# Reading an antibody interface on a UbiX-like protein

The surface our antibody covered was a patch of helices and neighbouring loops, where acidic side chains lay among hydrophobic ones. It belonged to a probable UbiX-like flavin prenyltransferase. Every structure and binding outcome here was computed, and none was measured.

The target: MKIIVGITGATGAIFGIRILQMLKSSEVETHLIMSPWAHATIQHETSYSVKEVEGLADHSYSYKDQAARISSGSYRVDGMIVAPCSMKTLASIRMGLADNLLTRSADVMLKERKKLLLMTRETPLNTIHLENMTALSKMGTIIFPPMPAFYNHPENVNDIIDHLAYRALDQFEIDTLGAKRWDGMKYRTKI

The starting Fv: VH: EVQLVESGGGLVQPGGSLRLSCAASGFTLSDYYMHWVRQAPGKGLEWVASINPSRGSTSYADSVKGRFTISADTSKNTAYLQMNSLRAEDTAVYYCARLSYSTITYTFTKLAFDYWGQGTLVTVSS VL: DIQMTQSPSSLSASVGDRVTITCRASQSVFEFLAWYQQKPGKAPKLLIYSANKLQSGVPSRFSGSRSGTDFTLTISSLQPEDFATYYCQQLLSRPTFGQGTKVEIK

Predicted complex (target, then binder):
């Protein structure tokens, strides 16, 4: 199974990083693209180096490398996750503006009818943001804003991050470290 | 109280087969990755195999791939290690271990083998 | 596979000594490293998870730290019950252990 992971410059670089860390224990072949602003966001928001993050992926690509193999529909990829997804990237994908490798790869996912998940991060949202999300949702894109759950009784920020990352990977039916999908009725009956 | 109890170890000839069991109590097996770890006499710890009992996904060390099979029976709350084509270098104490896990919150930052069984000795000798 | 290289292989120390054990990863494992204590004839026991977090019930004289790919387990004042073999383990990928460090009474 081959998954493209895109990290953009919106707040929440940790979501893309945690997804890559979780995928390291799986048989998934990972292909990483980072936007230029993602480098700054990783350094600002986390204690991790960009080099460490690049080292998580099986393949890492320059944002500007439009000739990369993942830019072609003939190179079979099973899906793509953009985490976090900036409103700029959302808009570019919605309009078909494939002027870099990340948006080109997303465009290829849409035309090849492969699963695309966007961890859209912005609050509050304006009508333009909502219309772009709606348009992509109608095309089958998974719009996945990183909203915390509390029914699972998180004790710290990492519990929230971990849960959201697992929920995103669950959309691809990827098994990482024994994560279990939420079943609200199951936990009540076991009390 | 969480407990893991291994059984099924013994003396076996090279080329033989043996099935180890890991009976779990105090938790639901299908909620956790389960592992087998072995320790040859006087040597260190070596990871052997892992299973996610809820999905059936498995992983193996290169030294045992194709010869050993990890499995789980969630109705018996028990994990198994089927060992075929045994070699002298497979002689070890075999531990089962649970990967730490929260069924309500994922605790990726808490990953460790938090509970271990007492071990069962496998001796491969002619 | 990510290789874990542990040093020293053994050491001798007296009760009350400060003991330091190191573990190096062949590539970054981030904070996903655990430390275990094993006494003869017993199963390993978890001491430290996430490089520097103490497992419940483990005495505060145990601590862990990370510097890049180098990890350290420290026992600040060695007690009689601490004479054992210690293992590091990475959990970023397929689990791998260091070869162990035996702590012996001097």
């Amino acid at each position: 199974m081959k998954i493209i992971v895109g990290i953009t410059g919106a707040t929440g670089a940790i979501f893309g990083i945690r997804i890559l860390q979780m995928l390291k224990s799986s048989e998934v072949e990972t292909h990483l693209i980072m936007s230029p602003w993602a480098h700054a966001t990783i350094q600002h928001e986390t204690s991790y180096s960009v080099k460490e993050v690049e080292g998580l992926a099986d393949h890492s690509y320059s944002y500007k490398d439009q000739a990369a193999r993942i830019s072609s529909g003939s190179y079979r990829v099973d899906g793509m996750i953009v985490a976090p997804c900036s409103m700029k990237t959302l808009a570019s994908i919605r309009m078909g503006l494939a002027d870099n490798l990340l948006t080109r790869s997303a465009d290829v996912m849409l035309k090849e009818r492969k699963k695309l998940l966007l961890m859209t991060r912005e609050t509050p949202l304006n009508t333009i943001h909502l219309e772009n999300m709606t348009a992509l949702s109608k095309m089958g894109t998974i719009i996945f804003p990183p909203m915390p759950a509390f029914y699972n009784h998180p004790e710290n920020v990492n519990d929230i991050i971990d849960h959201l990352a697992y929920r995103a990977l669950d959309q691809f039916e990827i098994d990482t470290l024994g994560a279990k999908r939420w079943d609200g009725m199951k936990y009540r009956t076991k009390i | 109280e969480v407990q893991l109890v291994e059984s099924g170890g013994g003396l076996v000839q090279p080329g033989g087969s043996l099935r180890l069991s890991c009976a779990a109590s105090g938790f639901t097996l299908s909620d956790y990755y389960m592992h087998w770890v072995r320790q040859a006499p006087g040597k260190g710890l070596e990871w052997v195999a892992s299973i996610n009992p809820s999905r059936g996904s498995t992983s193996y060390a290169d030294s045992v791939k194709g010869r050993f099979t990890i499995s789980a029976d969630t109705s018996k709350n028990t994990a198994y290690l089927q060992m075929n084509s045994l070699r002298a270098e497979d002689t070890a104490v075999y531990y089962c271990a649970r990967l730490s896990y929260s069924t309500i919150t994922y605790t990726f930052t808490k990953l460790a083998f938090d509970y271990w069984g007492q071990g069962t000795l496998v001796t491969v000798s002619s | 596979d990510i290789q874990m290289t542990q040093s020293p292989s053994s050491l001798s120390a007296s009760v009350g000594d400060r003991v330091t054990i190191t573990c190096r990863a062949s590539q970054s494992v981030f904070e996903f490293l655990a430390w275990y204590q094993q006494k003869p004839g017993k199963a390993p026991k978890l001491l430290i998870y996430s490089a520097n977090k103490l497992q419940s019930g483990v005495p505060s004289r145990f601590s862990g730290s990370r510097s890049g790919t180098d990890f350290t387990l420290t026992i600040s004042s060695l007690q009689p019950e601490d004479f054992a073999t210690y293992y590091c383990q990475q959990l970023l990928s397929r689990p791998t252990f260091g070869q162990g460090t035996k702590v012996e009474i001097k």

Numbering ran sequentially along each chain. At the outset, heavy-chain CDR-H3 stretched from target M22 and D162 to the loop around L177, while light-chain CDR-L1 covered target Y48, E52 and L56. Each candidate was compared with the parent, the best design up to that point.

## 1. Heavy-chain Y101->V

Think of heavy-chain Y101->V as a predicted upgrade to binding. The CDR-H3 tyrosine had lain along target G178, A179 and K180, hydrogen-bonding to that loop's backbone. Valine made no lasting contact, but the pose shifted: heavy-chain S50 reached target L177, and heavy-chain D31 lost its salt bridge to K180. Perhaps the smaller side chain let the antibody settle better. This became the parent.

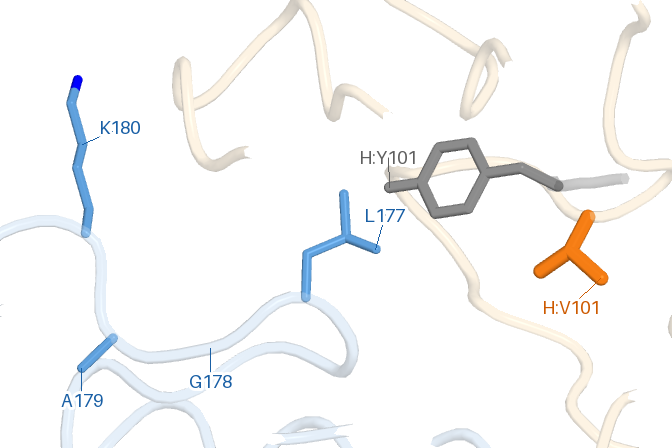
Heavy-chain Y101->V beside target L177 to K180, with the old side chain gray, the new one orange and target residues blue. Each close-up shows one of several predicted models, with close polar atoms joined by dashes; some don't hold up in repeat predictions, and the text doesn't count them.

## 2. Heavy-chain Y106->F and K110->R

Heavy-chain Y106->F with K110->R yielded a binder predicted to grip more firmly than the parent. Phenylalanine kept target Y166 and added M22 and T176, plausibly suiting that greasy spot without a hydroxyl. Arginine, with its broader charged tip, kept the salt bridge to target E155 and added D159. We couldn't divide the credit, and both mutations were carried forward.

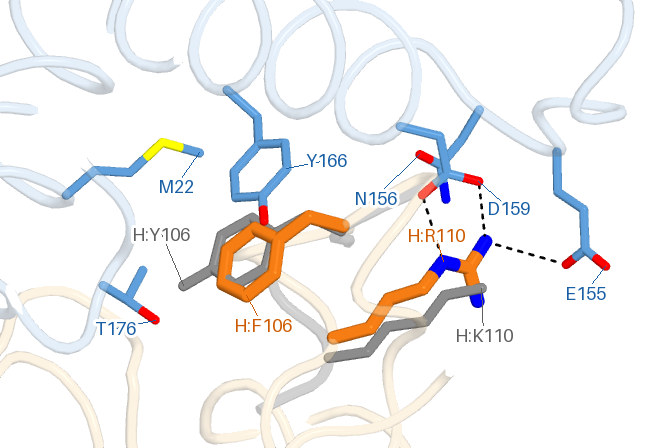
Heavy-chain Y106->F and K110->R with target M22, E155, D159, Y166 and T176.

## 3. Heavy-chain F108->K, light-chain E31->L and F32->L

Together, heavy-chain F108->K and light-chain E31->L and F32->L strongly disfavored predicted binding. In the parent, F108 nestled among target R18, Q21, M22, D162 and T176, E31 hydrogen-bonded to Y48, and F32 touched Q21. The candidate couldn't be placed reliably, so we had no new contacts to inspect.

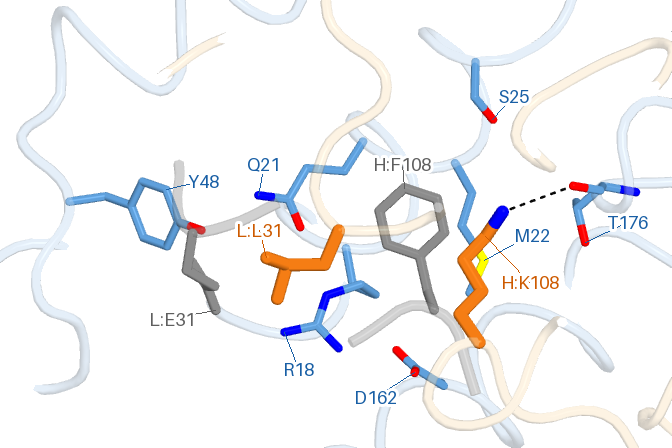
Heavy-chain F108->K and light-chain E31->L with target R18, Q21, M22, Y48 and D162.

## 4. Heavy-chain F108->Y and T109->I, light-chain F32->R

So here was the deal with heavy-chain F108->Y and T109->I plus light-chain F32->R: predicted binding was worse. Tyrosine gained a hydrogen bond to target Q21's backbone but lost T176. Isoleucine couldn't make threonine's side-chain hydrogen bond to target D162. Arginine bonded to Q21 but brought its positive charge near target R18. Any of these costs might have outweighed the new bonds.

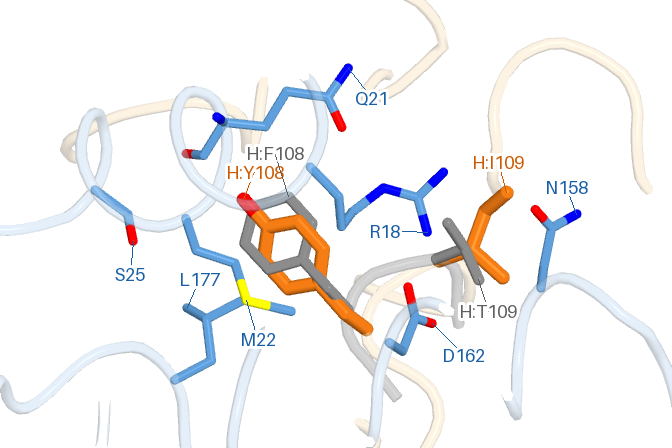
Heavy-chain F108->Y and T109->I with target R18, Q21, M22, N158 and D162.

## 5. Light-chain F30->E

With light-chain F30->E, predicted engagement with the target faded sharply. The CDR-L1 ring had rested against target Y48, E52 and L56, and the candidate had no trustworthy pose. Glutamate presumably both removed hydrophobic cover and set a negative charge beside E52.

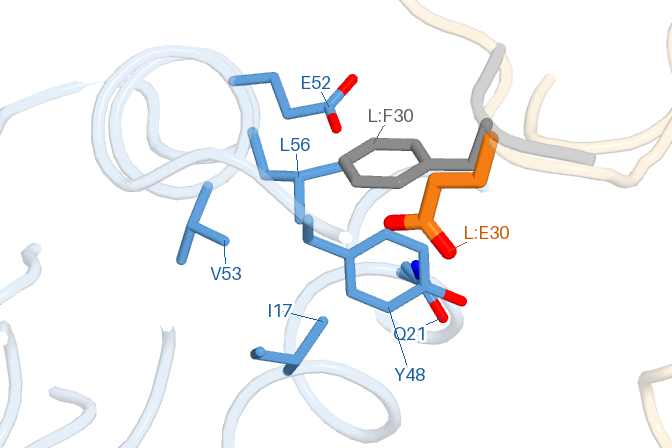
Light-chain F30->E, laid onto the parent's pose, with target Y48, E52 and L56.

## 6. Heavy-chain I104->T

The predicted effect of heavy-chain I104->T on binding was about neutral. Isoleucine had only grazed target H163 and Y166, and threonine just brushed Y166. With so little contact, the switch to a polar side chain apparently mattered little. The parent stayed.

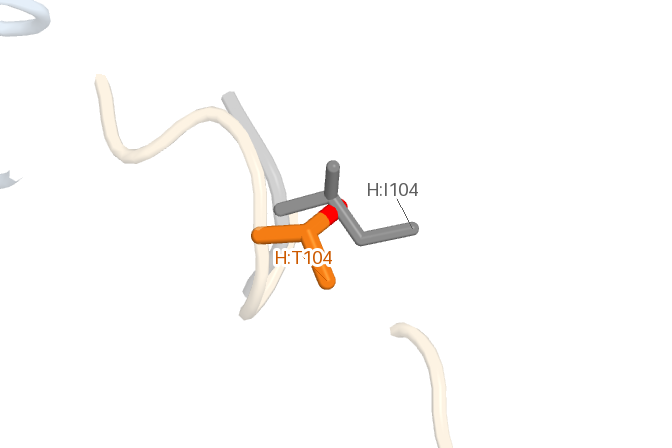
Heavy-chain I104->T, with no target residue close enough to draw.

## 7. Heavy-chain F108->E, light-chain F32->L and L91->F

Think of heavy-chain F108->E with light-chain F32->L and L91->F as a major predicted downgrade. No dependable pose emerged. Glutamate may have been ill-suited to a site between hydrophobic target M22 and acidic D162. But the ring against target Q21 went too, and L91, which had no regular target contact, grew bulkier, so the blame stayed unassigned.

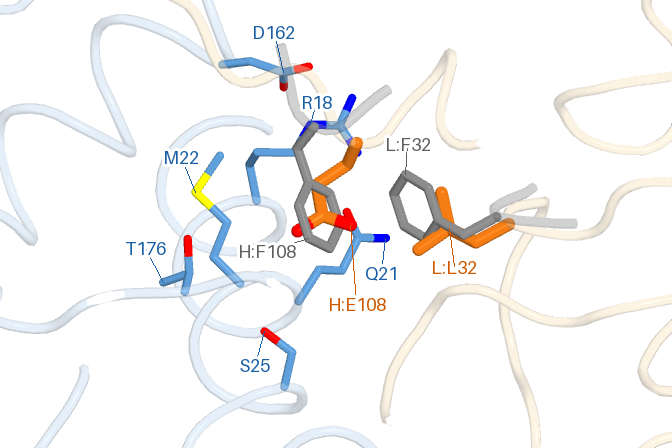
Heavy-chain F108->E and light-chain F32->L with target R18, Q21, M22 and D162.

## 8. Heavy-chain S50->I, light-chain S93->N

Heavy-chain S50->I with light-chain S93->N yielded a binder expected to grip far less firmly. The pose moved, and position 50, in CDR-H2, traded target L177 for W182. Asparagine, like the serine before it, only skimmed the target. Heavy-chain R55 lost its salt bridge to target D170, and S57 its hydrogen bond to D175. Isoleucine's bulk may have displaced CDR-H2, though it wasn't tested alone.

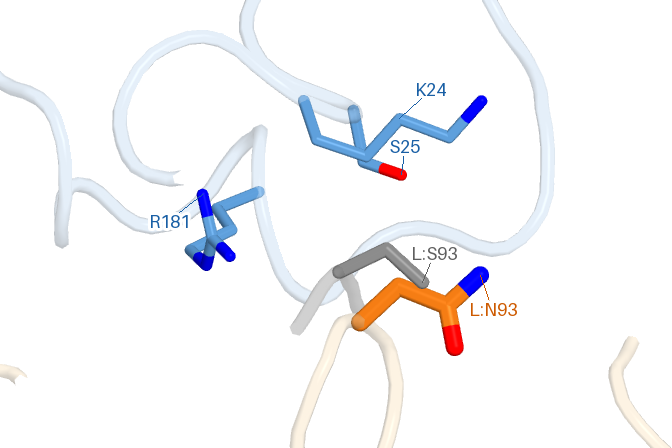
Light-chain S93->N with target K24, S25 and R181.

## 9. Heavy-chain F106->W, light-chain F32->T

Heavy-chain F106->W and light-chain F32->T weighed heavily against predicted binding. Tryptophan still met target M22, Y166 and T176, but nearby heavy-chain F108 stopped nestling against M22 and D162. Threonine gave up the contact with target Q21. The larger ring may have crowded its neighbours, or the loss of F32 may have loosened the fit.

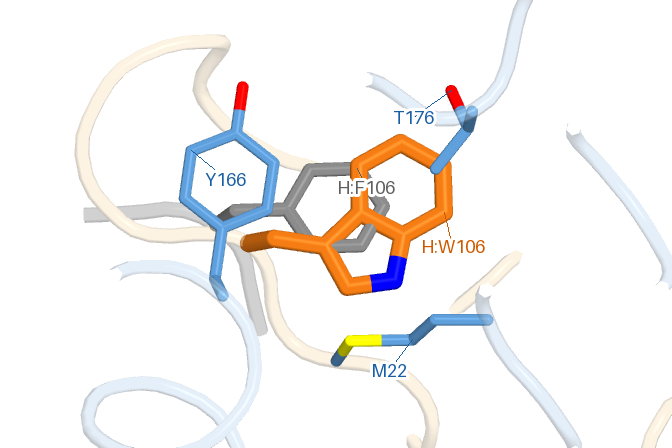
Heavy-chain F106->W with target M22, Y166 and T176.

## 10. Heavy-chain V101->Y

Here was the story with heavy-chain V101->Y: it bound worse in the prediction. The restored tyrosine reached target L177 and G178, where valine had held nothing. But the pose shifted, separating heavy-chain S50 from L177 and F106 from T176. As with candidate 1, the ring seemed to buy its contacts at the expense of the overall fit.

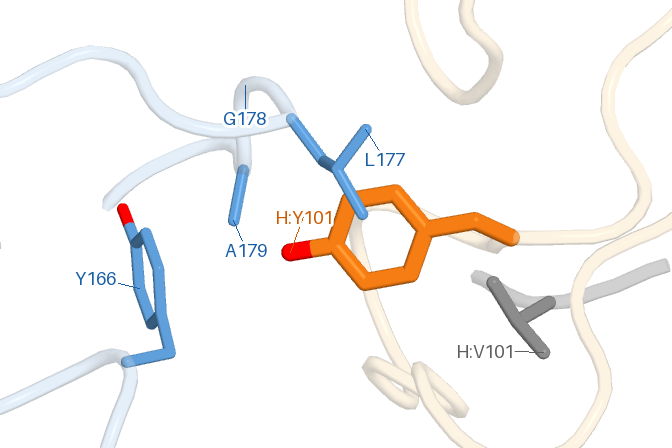
Heavy-chain V101->Y with target Y166, L177, G178 and A179.

## 11. Heavy-chain S50->R, F108->L and R110->D

With heavy-chain S50->R, F108->L and R110->D, modelled engagement dropped steeply. In a shifted pose, the new arginine left target L177 for the backbone of S25, and leucine lost the ring's contact with T176. Aspartate replaced the salt bridges to target E155 and D159 with a like charge near D159. That repulsion was a plausible contributor, though not isolated.

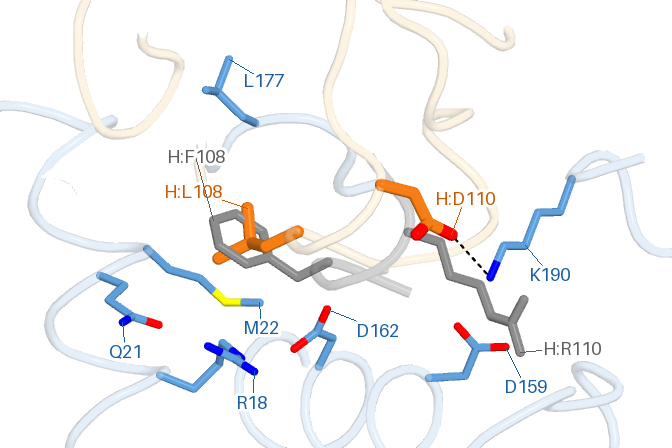
Heavy-chain F108->L and R110->D with target R18, Q21, M22, D159 and D162.

## 12. Light-chain E31->R

The computed effect of light-chain E31->R on binding was strongly negative. Glutamate had leaned on target Y48 and hydrogen-bonded to it, while arginine found no stable partner. Heavy-chain T103 also lost its backbone hydrogen bond to target Y166. A carboxylate can accept a bond from a tyrosine hydroxyl, and arginine probably couldn't fill that role.

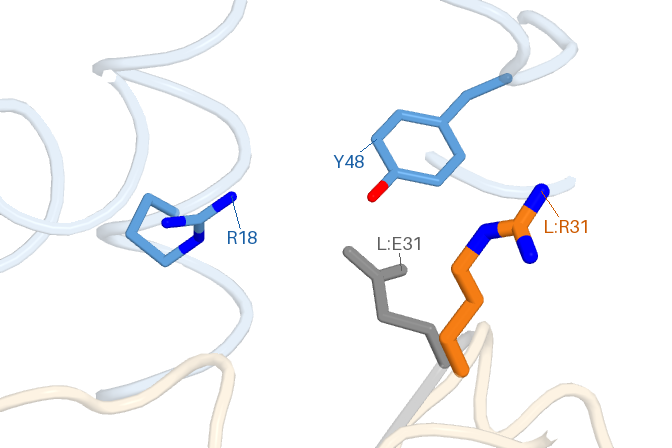
Light-chain E31->R with target R18 and Y48.

## 13. Heavy-chain L99->G, light-chain V29->I and P95->I

Think of heavy-chain L99->G with light-chain V29->I and P95->I as a step up in predicted binding. None of these positions held a persistent target contact, before or after. Elsewhere, heavy-chain Y33 and S57 gained contacts with target D175, and S59 with L177, while light-chain L92 lost L56. The local contacts didn't explain the result, although the loops may have been reshaped. All three mutations entered the parent.

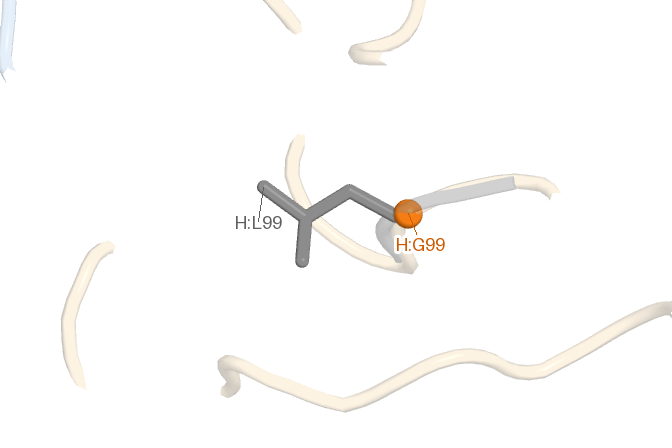
Heavy-chain L99->G, with no target residue near enough to draw.

## 14. Heavy-chain T107->I, light-chain F30->K and R94->H

Heavy-chain T107->I with light-chain F30->K and R94->H gave a binder with a much weaker predicted grip. In the parent, T107 touched target D159, F30 covered Q21, Y48, E52 and L56, and R94 formed a salt bridge with E27. The candidate's pose was too uncertain to read. Lysine might have paired with E52, but this result, like candidate 5, was consistent with a need for the ring.

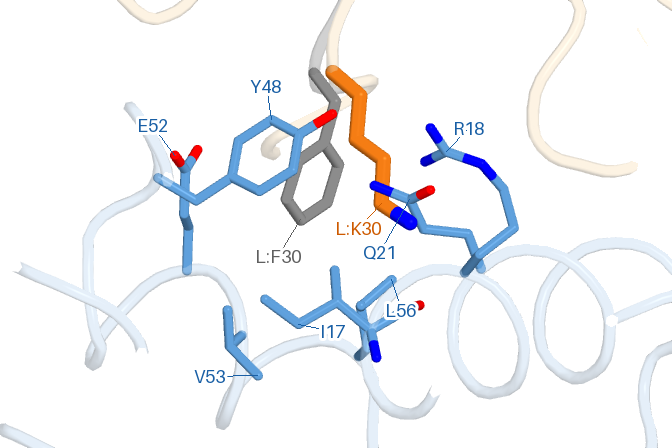
Light-chain F30->K, laid onto the parent's pose, with target Q21, Y48, E52 and L56.

## What this target wanted

The best design was candidate 13, with a confidently modelled interface and far better predicted binding than the start. It carried heavy-chain L99->G, Y101->V, Y106->F and K110->R, plus light-chain V29->I and P95->I.

Its sequence: VH: EVQLVESGGGLVQPGGSLRLSCAASGFTLSDYYMHWVRQAPGKGLEWVASINPSRGSTSYADSVKGRFTISADTSKNTAYLQMNSLRAEDTAVYYCARGSVSTITFTFTRLAFDYWGQGTLVTVSS VL: DIQMTQSPSSLSASVGDRVTITCRASQSIFEFLAWYQQKPGKAPKLLIYSANKLQSGVPSRFSGSRSGTDFTLTISSLQPEDFATYYCQQLLSRITFGQGTKVEIK

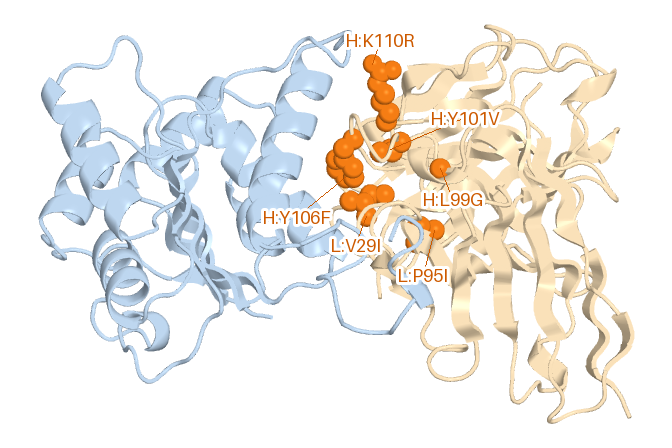
The final complex, with the target pale blue, the binder pale orange and the changed side chains as orange spheres.

The predictions favored phenylalanine at heavy-chain 106 and 108, around target M22 and T176, and at light-chain 30 and 32, over Y48, L56 and Q21. Only position 30 was tested alone.

Around those rings, they favored matched polar partners. Light-chain E31 bonded to target Y48, and R94 to E27. Heavy-chain T109 met target D162, R110 met E155 and D159, R55 met D170, and Y33, N52 and S57 hydrogen-bonded to D175.

They also favored valine over tyrosine at heavy-chain 101, while 104 tolerated threonine. The clearest things to avoid were an acid at light-chain 30 and arginine at light-chain 31. On evidence from combined mutations only, the predictions also discouraged bulk at heavy-chain 50 and 106, charge at 108 and an acid at 110.